The target is the phage head closure protein from Clostridium: MKYEIGQFRTTIHIFKKKMITNSMGIQVAKYEKIYSIKAGLITSSIREKEVTLANSNKELTLIKLACRNKEDVTDKDYIFFNDKAYNIRNIQREFNNPCMELLCEEVVE

The starting antibody Fv, with heavy (HC) and light (LC) chains each numbered sequentially: VH: QVQLVQSGAEVKKPGASVKVSCKAFGYTFTDYYIHWVRQAPGQGLEWVGWIRPKSGETNYAQKFQGRVTMTRDTSISTAYMELSRLRSDDTAVYYCARARVPLQNLDIWGQGTMVTVSS VL: DIQMTQSPSSVSASVGDRVTIACRASESNGEYLNWYQQRPGKAPQLLIYAADILRSGVPSRFSGSGSGTDFTLTINSLQPEDFATYYCQQSYRDRSTFGGGTKLEIK

Co-folded model of the target and the binder:
Amino acid sequence: MKYEIGQFRTTIHIFKKKMITNSMGIQVAKYEKIYSIKAGLITSSIREKEVTLANSNKELTLIKLACRNKEDVTDKDYIFFNDKAYNIRNIQREFNNPCMELLCEEVVE
Amino acid sequence: QVQLVQSGAEVKKPGASVKVSCKAFGYTFTDYYIHWVRQAPGQGLEWVGWIRPKSGETNYAQKFQGRVTMTRDTSISTAYMELSRLRSDDTAVYYCARARVPLQNLDIWGQGTMVTVSS
Amino acid sequence: DIQMTQSPSSVSASVGDRVTIACRASESNGEYLNWYQQRPGKAPQLLIYAADILRSGVPSRFSGSGSGTDFTLTINSLQPEDFATYYCQQSYRDRSTFGGGTKLEIK
């Protein structure tokens, strides 16, 4: 483990998107929380995404988190951290490392 | 700073219509849903519906179907709620609120607009 | 639509008390249950989302719990500023429903 014990102080919440059938018989997405675990914030940055028509940039928060490995977490899952939802863009898992690193990008509509 | 600023109080007669505005500041308007919630004096919160500013798609509570219209103007980051055929029991404070996706929790609220319907 | 039953409708308590407010949904919804605080004359403010996730900046004396149809909001060590009305809400993309509210009065 390359992380010190005290580094994992922030709670993150991990959600799976599941398709369910609503009361009208239509398939809809439901987000189910599968974990609430401690994580360490490794990096936080703002990525600008160019909006050509408006000649402006849209800012999105990128974070990298470290936490205990959870084998059933995939890059289709969602992270809630500091009141923001994040897509998981990449999961780094190393041989013989009990932790995983999550590269996350802020979700907007 | 992120905020929603609503239009001022309205006094209307029964049978009239009212249009309340909600202007967004400090965030990208088309990135979040706008919900409308009302509160009659001394009463609880009642959900009216939402609009998706990006597309203009709307969803209204059954109680308001046929009387409410929600619109937006993305060029000025403003959502609107129009309620027609007003009755005295439509007297309420009308709030707009921003919903975070994907869970639709209402994280930023406008200050509210009092609509009074009296003869 | 899902019906939200909130109890009690009002409660009086002293500073330092532990207060628990209940919310029952007519159908199971999972993690889409939110809690709001509304002080007199003010707009509501989000306290808790997804049943138990505390919004940043909300004091740690607030907590949420529950799943399925039964949910609770707990205030440990009640403070004078906690005098307000509290609402639960189920919020889906397709619809939303608020509970009837619980007015918390501080003796």
């Amino acid at each position: 483990m390359k992380y010190e014990i005290g580094q994992f102080r922030t709670t993150i919440h991990i959600f799976k998107k599941k398709m369910i059938t609503n009361s009208m018989g239509i398939q809809v997405a439901k987000y189910e929380k599968i974990y609430s675990i401690k994580a360490g914030l490794i990096t936080s940055s703002i990525r600008e995404k160019e909006v050509t028509l408006a000649n402006s940039n849209k800012e999105l928060t990128l974070i990298k988190l470290a936490c205990r490995n959870k084998e059933d977490v995939t890059d289709k899952d969602y992270i809630f951290f500091n009141d923001k939802a994040y897509n998981i863009r990449n999961i780094q898992r190393e041989f013989n490392n009990p932790c995983m690193e999550l590269l996350c990008e802020e979700v907007v509509e | 700073q992120v905020q929603l600023v609503q239009s001022g109080a309205e006094v209307k007669k029964p049978g009239a219509s009212v249009k309340v505005s909600c202007k967004a500041f400090g965030y990208t308007f088309t990135d979040y849903y706008i919900h409308w919630v009302r509160q009659a004096p001394g009463q609880g919160l009642e959900w009216v519906g939402w609009i998706r500013p990006k597309s203009g798609e709307t969803n209204y509570a059954q109680k308001f179907q046929g009387r409410v219209t929600m619109t937006r103007d993305t060029s000025i980051s403003t959502a609107y709620m129009e309620l027609s055929r007003l009755r005295s029991d439509d007297t309420a404070v009308y709030y707009c609120a921003r919903a975070r996706v994907p869970l639709q929790n209402l994280d930023i609220w406008g200050q509210g607009t009092m609509v009074t319907v009296s003869s | 639509d899902i019906q939200m039953t909130q109890s009690p409708s009002s409660v009086s308590a002293s500073v330092g008390d532990r207060v628990t407010i209940a919310c029952r949904a007519s159908e199971s919804n999972g993690e889409y249950l939110n809690w709001y605080q509304q002080r007199p004359g003010k707009a509501p403010q989000l306290l808790i989302y997804a049943a138990d996730i505390l919004r940043s900046g909300v004091p740690s004396r607030f907590s949420g719990s529950g799943s399925g149809t039964d949910f609770t909001l707990t205030i440990n060590s009640l403070q004078p500023e906690d005098f307000a009305t509290y609402y639960c809400q189920q919020s889906y993309r397709d619809r939303s429903t608020f509970g009837g509210g619980t007015k918390l009065e501080i003796k």

All structures and binding outcomes here are computed predictions, and none has been measured.

Q: HC R100 hydrogen-bonds to the backbone of target D83 and rests against K84, while LC E31 touches target K33. What follows from swapping HC R to D at position 100 and LC E to Y at position 31?

A: The design scores level with the start, which remains the parent, the best design so far. HC D100 meets target F80, LC Y31 finds no steady partner, and LC I53 picks up target K33. Gains may offset losses.

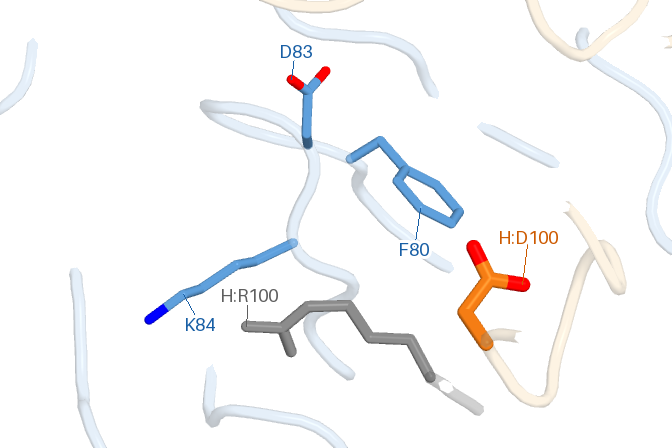
HC R to D at position 100 near target F80, D83 and K84, with the old side chain gray, the new orange and the target blue. Dashes in these pictures mark polar contacts in a single prediction; some don't hold up in repeat predictions, and the text doesn't count them.

Q: HC D31 makes a salt bridge with target K58 and contacts V108 and the E109 backbone; HC R52 pairs with target E109. How do HC D to N at position 31 and HC R to N at position 52 fare?

A: Little changes, so the parent stays. HC N31 touches target V108 and bonds to its backbone, while HC N52 loses contact. Neither salt bridge appears essential here.

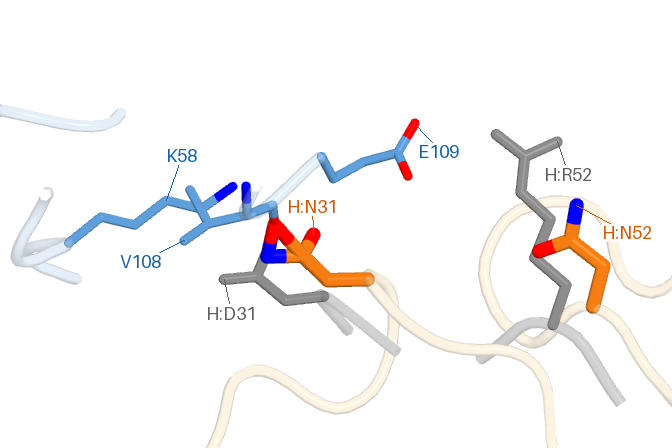
The swaps to HC N31 and N52, with target K58, V108 and E109.

Q: LC R93 has no lasting target contact. What about LC R to D at position 93?

A: It scores far above the parent and replaces it. LC D93 has no lasting contact either, so contacts do not explain the gain. Longer-range attraction to the target's lysines is one possibility.

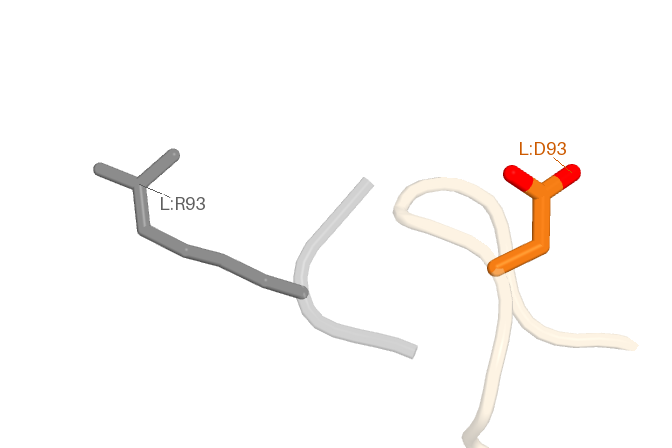
LC R to D at position 93, with the old binder overlaid on the new pose.

Q: LC Y49 lies against target D83 and hydrogen-bonds to it; LC S56 bonds to target N82 and D83. What happens with LC Y to N at position 49 and LC S to K at position 56?

A: The pair is expected to hurt and is dropped. LC N49 disengages, and LC K56 keeps only a backbone bond to target D83. A looser hold on this loop is the likely cause, though neither swap is isolated.

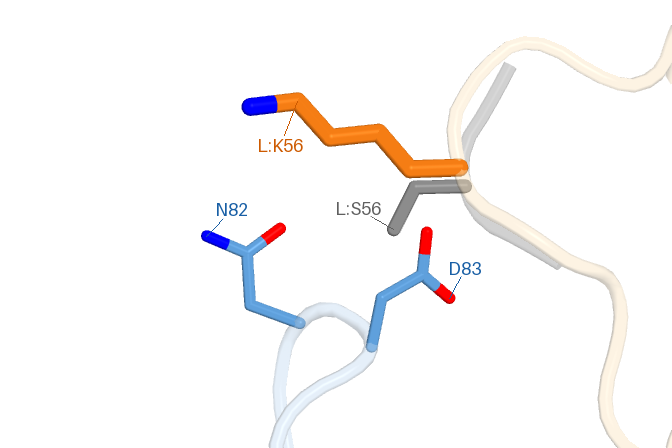
LC S to K at position 56, with target N82 and D83.

Q: HC D31 and LC E31 form salt bridges with target K58 and K33, respectively. How do HC D to W at position 31 and LC E to V at position 31 compare?

A: They score about even, and the parent stands. HC W31 lies against target K58, L60 and V108, whereas LC V31 grazes target F15 and Y31. HC R100 and LC A50 lose hydrogen bonds. Added nonpolar contact may balance the polar losses.

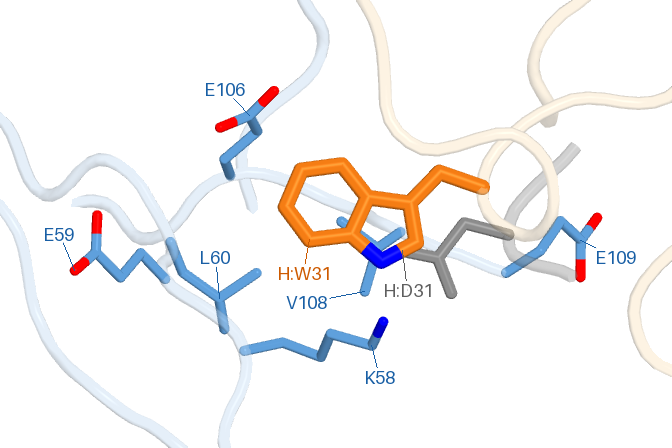
HC D to W at position 31, with target K58, L60 and V108.

Q: HC R100 rests on target D83 and K84, bonding to the D83 backbone. What does HC R to K at position 100 do?

A: It is predicted to be neutral and is not kept. Lysine preserves the charge and hydrogen bond but not the packing, which seems to matter little.

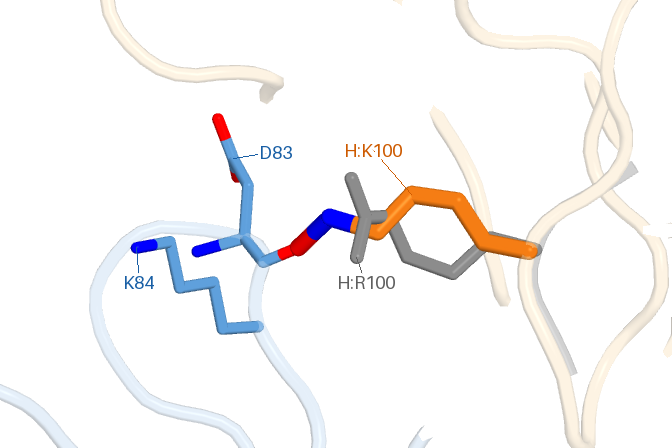
HC R to K at position 100, with target D83 and K84.

Q: LC E31 pairs with target K33, and LC Y49 bonds to target D83. What comes of LC E to Q at position 31 and LC Y to L at position 49?

A: A near tie leaves the parent in place. LC Q31 retains a bond to the target K33 backbone without the salt bridge. Target F80 trades HC P102 and L103 for LC L49 and I53, perhaps an even exchange of nonpolar partners.

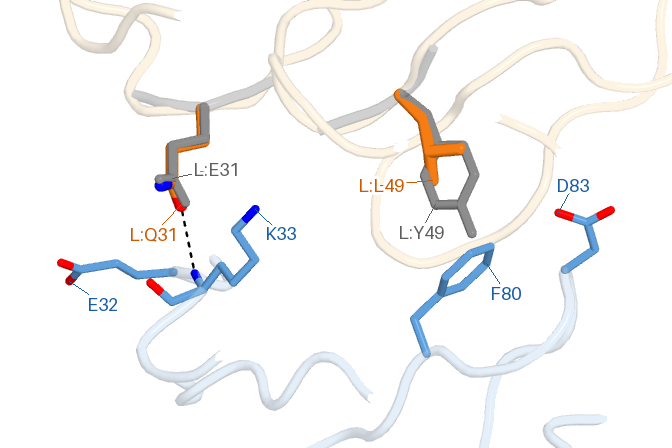
The swaps to LC Q31 and L49, with target K33, F80 and D83.

Q: HC R52 forms a salt bridge with target E109. How does HC R to K at position 52 score?

A: About the same as the parent, which stays. HC K52 makes no steady contact despite its charge, suggesting that this parent can spare the bridge.

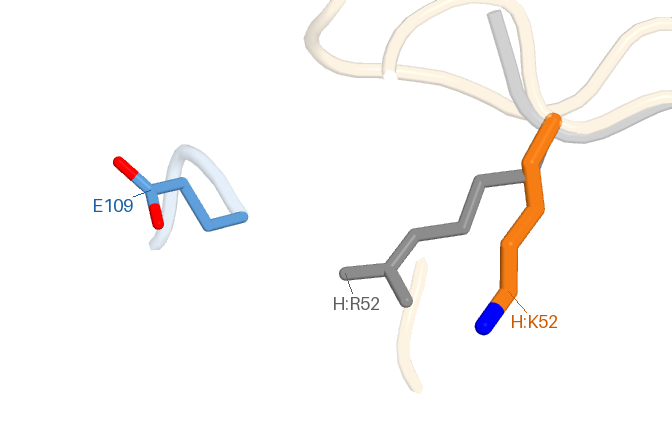
HC R to K at position 52, with target E109.

Q: LC Y92 presses against target K30 and bonds to it through its own backbone. What about LC Y to Q at position 92?

A: It scores far below the parent and is discarded. LC Q92 still touches target K30, but the backbone bond disappears, as does that from LC A50 to target K33. The aromatic ring may seat the light chain along this strand.

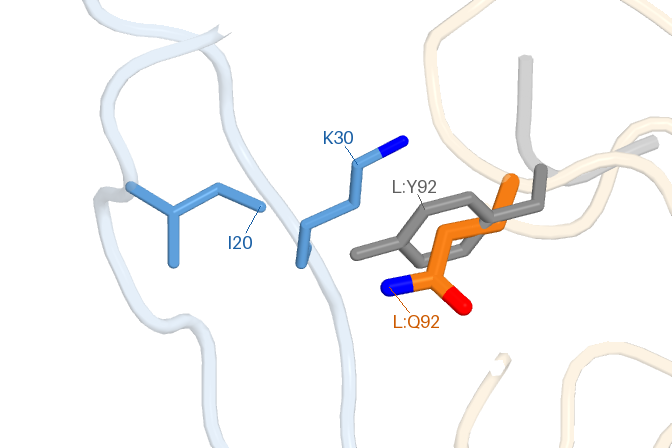
LC Y to Q at position 92, with target I20 and K30.

Q: LC I53 sits against target H13 and F15. What follows from LC I to S at position 53?

A: This swap is expected to hurt greatly and is rejected. LC S53 hydrogen-bonds to target H13 and K33 but leaves F15. Polar bonds apparently cannot replace hydrophobic cover on that ring.

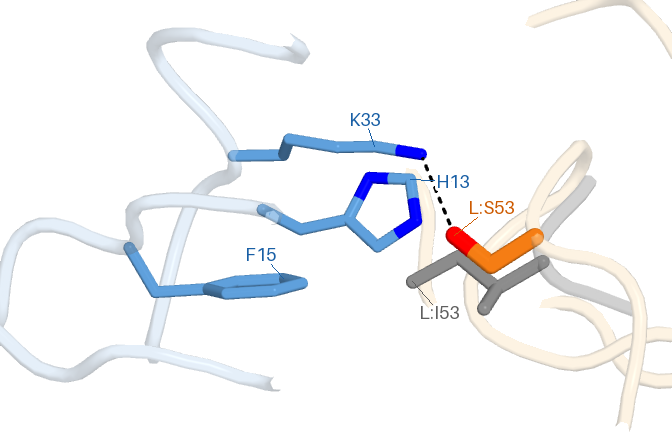
LC I to S at position 53, with target H13, F15 and K33.

Q: HC D31 pairs with target K58, while HC P53 has no stable target partner. How do HC D to H at position 31 and HC P to I at position 53 fare?

A: The design scores above the parent, and both swaps carry forward. HC H31 rests on target V108 and bonds backbone to backbone with E109; HC I53 stays out of contact, and LC A50 loses its bond to target K33. A closer fit to the target's tail or a reshaped binder loop could be responsible.

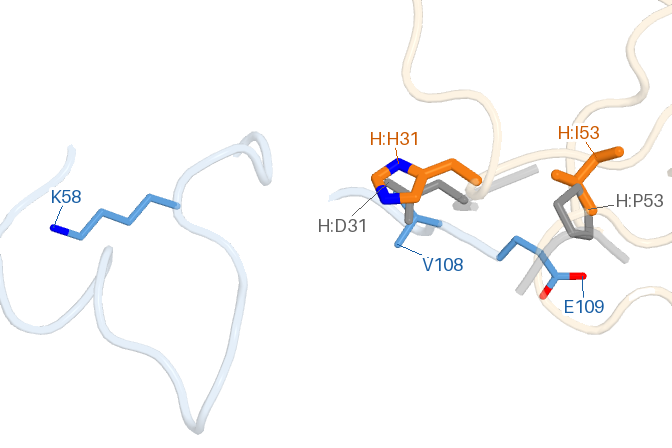
The swaps to HC H31 and I53, with target K58, V108 and E109.

Q: HC R100 contacts target K84 and the D83 backbone, while LC N29 has no regular target contact. What happens with HC R to S at position 100 and LC N to I at position 29?

A: Together they are expected to help, giving a new parent. Neither new residue steadily touches the target, but HC V101 now reaches target V107. Its loop may settle better, though neither swap can be credited alone.

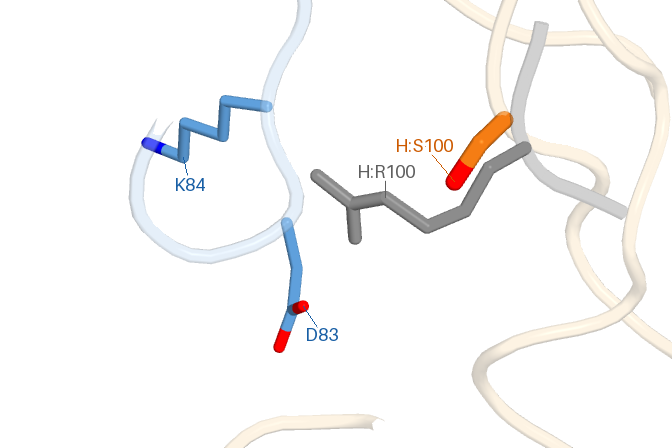
HC R to S at position 100, with target D83 and K84.

Q: HC P102 lies against target Y31 and F80, and LC Y49 bonds to target D83. How do HC P to L at position 102 and LC Y to R at position 49 compare?

A: They roughly match the parent and are not adopted. HC L102 touches target Y31, Y78 and A85. LC R49 forms a salt bridge with target D83 and joins LC I53 on target F80, possibly compensating for the proline.

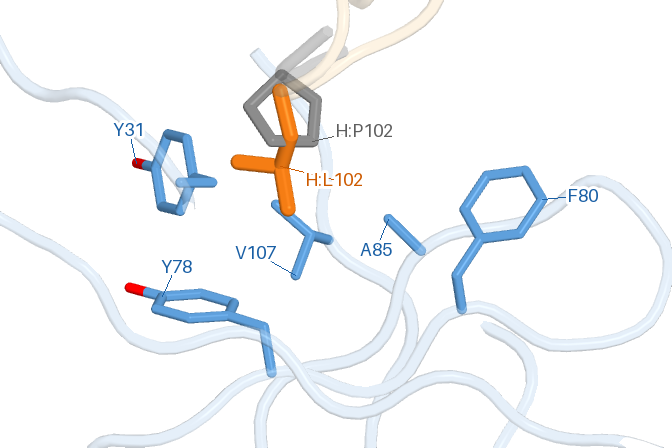
HC P to L at position 102, with target Y31, Y78, F80 and A85.

Q: HC R52 leans on target E109 and pairs with its charge. What does HC R to Q at position 52 do?

A: It scores below the parent, so arginine stays. HC Q52 only brushes target E109, which pairs with HC K54 instead, and HC V101 loses target V108. Since asparagine and lysine were tolerated earlier, the cost may reflect this parent or the lost packing more than the bridge itself.

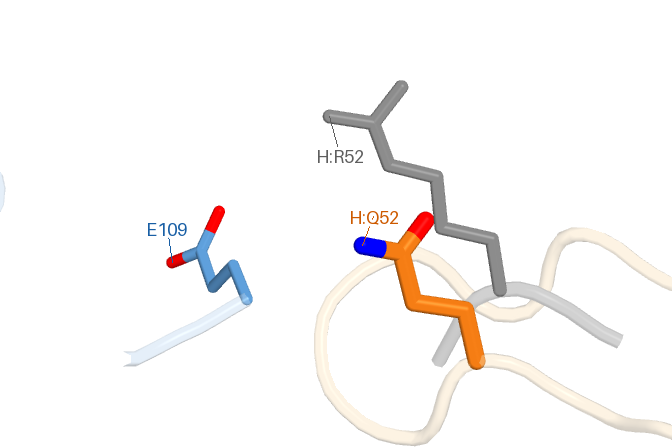
HC R to Q at position 52, with target E109.

Q: HC Y32 skims target E106 and E109, and the LC A50 backbone bonds to target K33. What about HC Y to K at position 32 and LC A to V at position 50?

A: No real change is predicted, and the parent stands. HC K32 grazes target E109. LC V50 loses the bond and takes over target F15 from LC I53, which probably just redistributes contact.

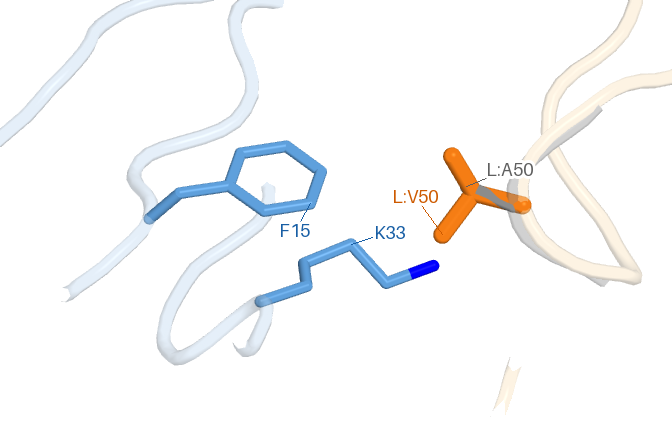
LC A to V at position 50, with target F15 and K33.

The best design scores far above the start, has a confidently predicted interface, and carries HC H31, I53 and S100 with LC I29 and D93: VH: QVQLVQSGAEVKKPGASVKVSCKAFGYTFTHYYIHWVRQAPGQGLEWVGWIRIKSGETNYAQKFQGRVTMTRDTSISTAYMELSRLRSDDTAVYYCARASVPLQNLDIWGQGTMVTVSS VL: DIQMTQSPSSVSASVGDRVTIACRASESIGEYLNWYQQRPGKAPQLLIYAADILRSGVPSRFSGSGSGTDFTLTINSLQPEDFATYYCQQSYDDRSTFGGGTKLEIK

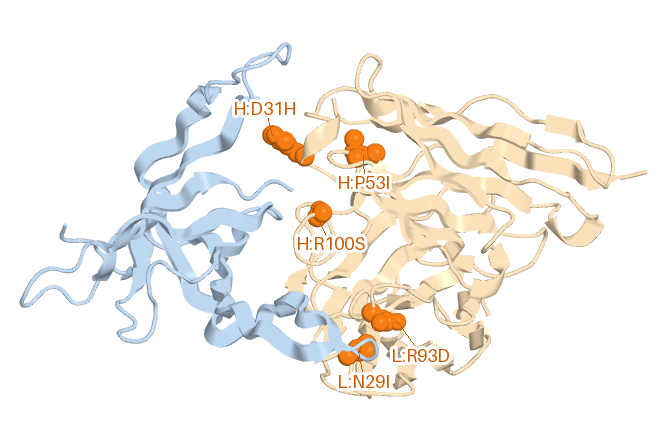
The final complex, with the target pale blue, the binder pale orange and side chains differing from the start as orange spheres.

The predictions favor hydrophobic cover: LC I53 on target H13 and F15, HC P102 and L103 on target Y31 and F80, and HC V101 on the target's tail. They favor aromatic LC Y92 at target K30 and acidic LC D93 over arginine. HC H31 with I53, and HC S100 with LC I29, are supported only as pairs.

Polar contacts complete the modelled interface, with HC R52 at target E109, LC E31 and D52 at target K33, and LC Y49 and S56 at target D83, although LC position 31 tolerates varied side chains in paired swaps. The predictions argue against LC S53, LC Q92, LC N49 combined with K56, and, in the final design, HC Q52.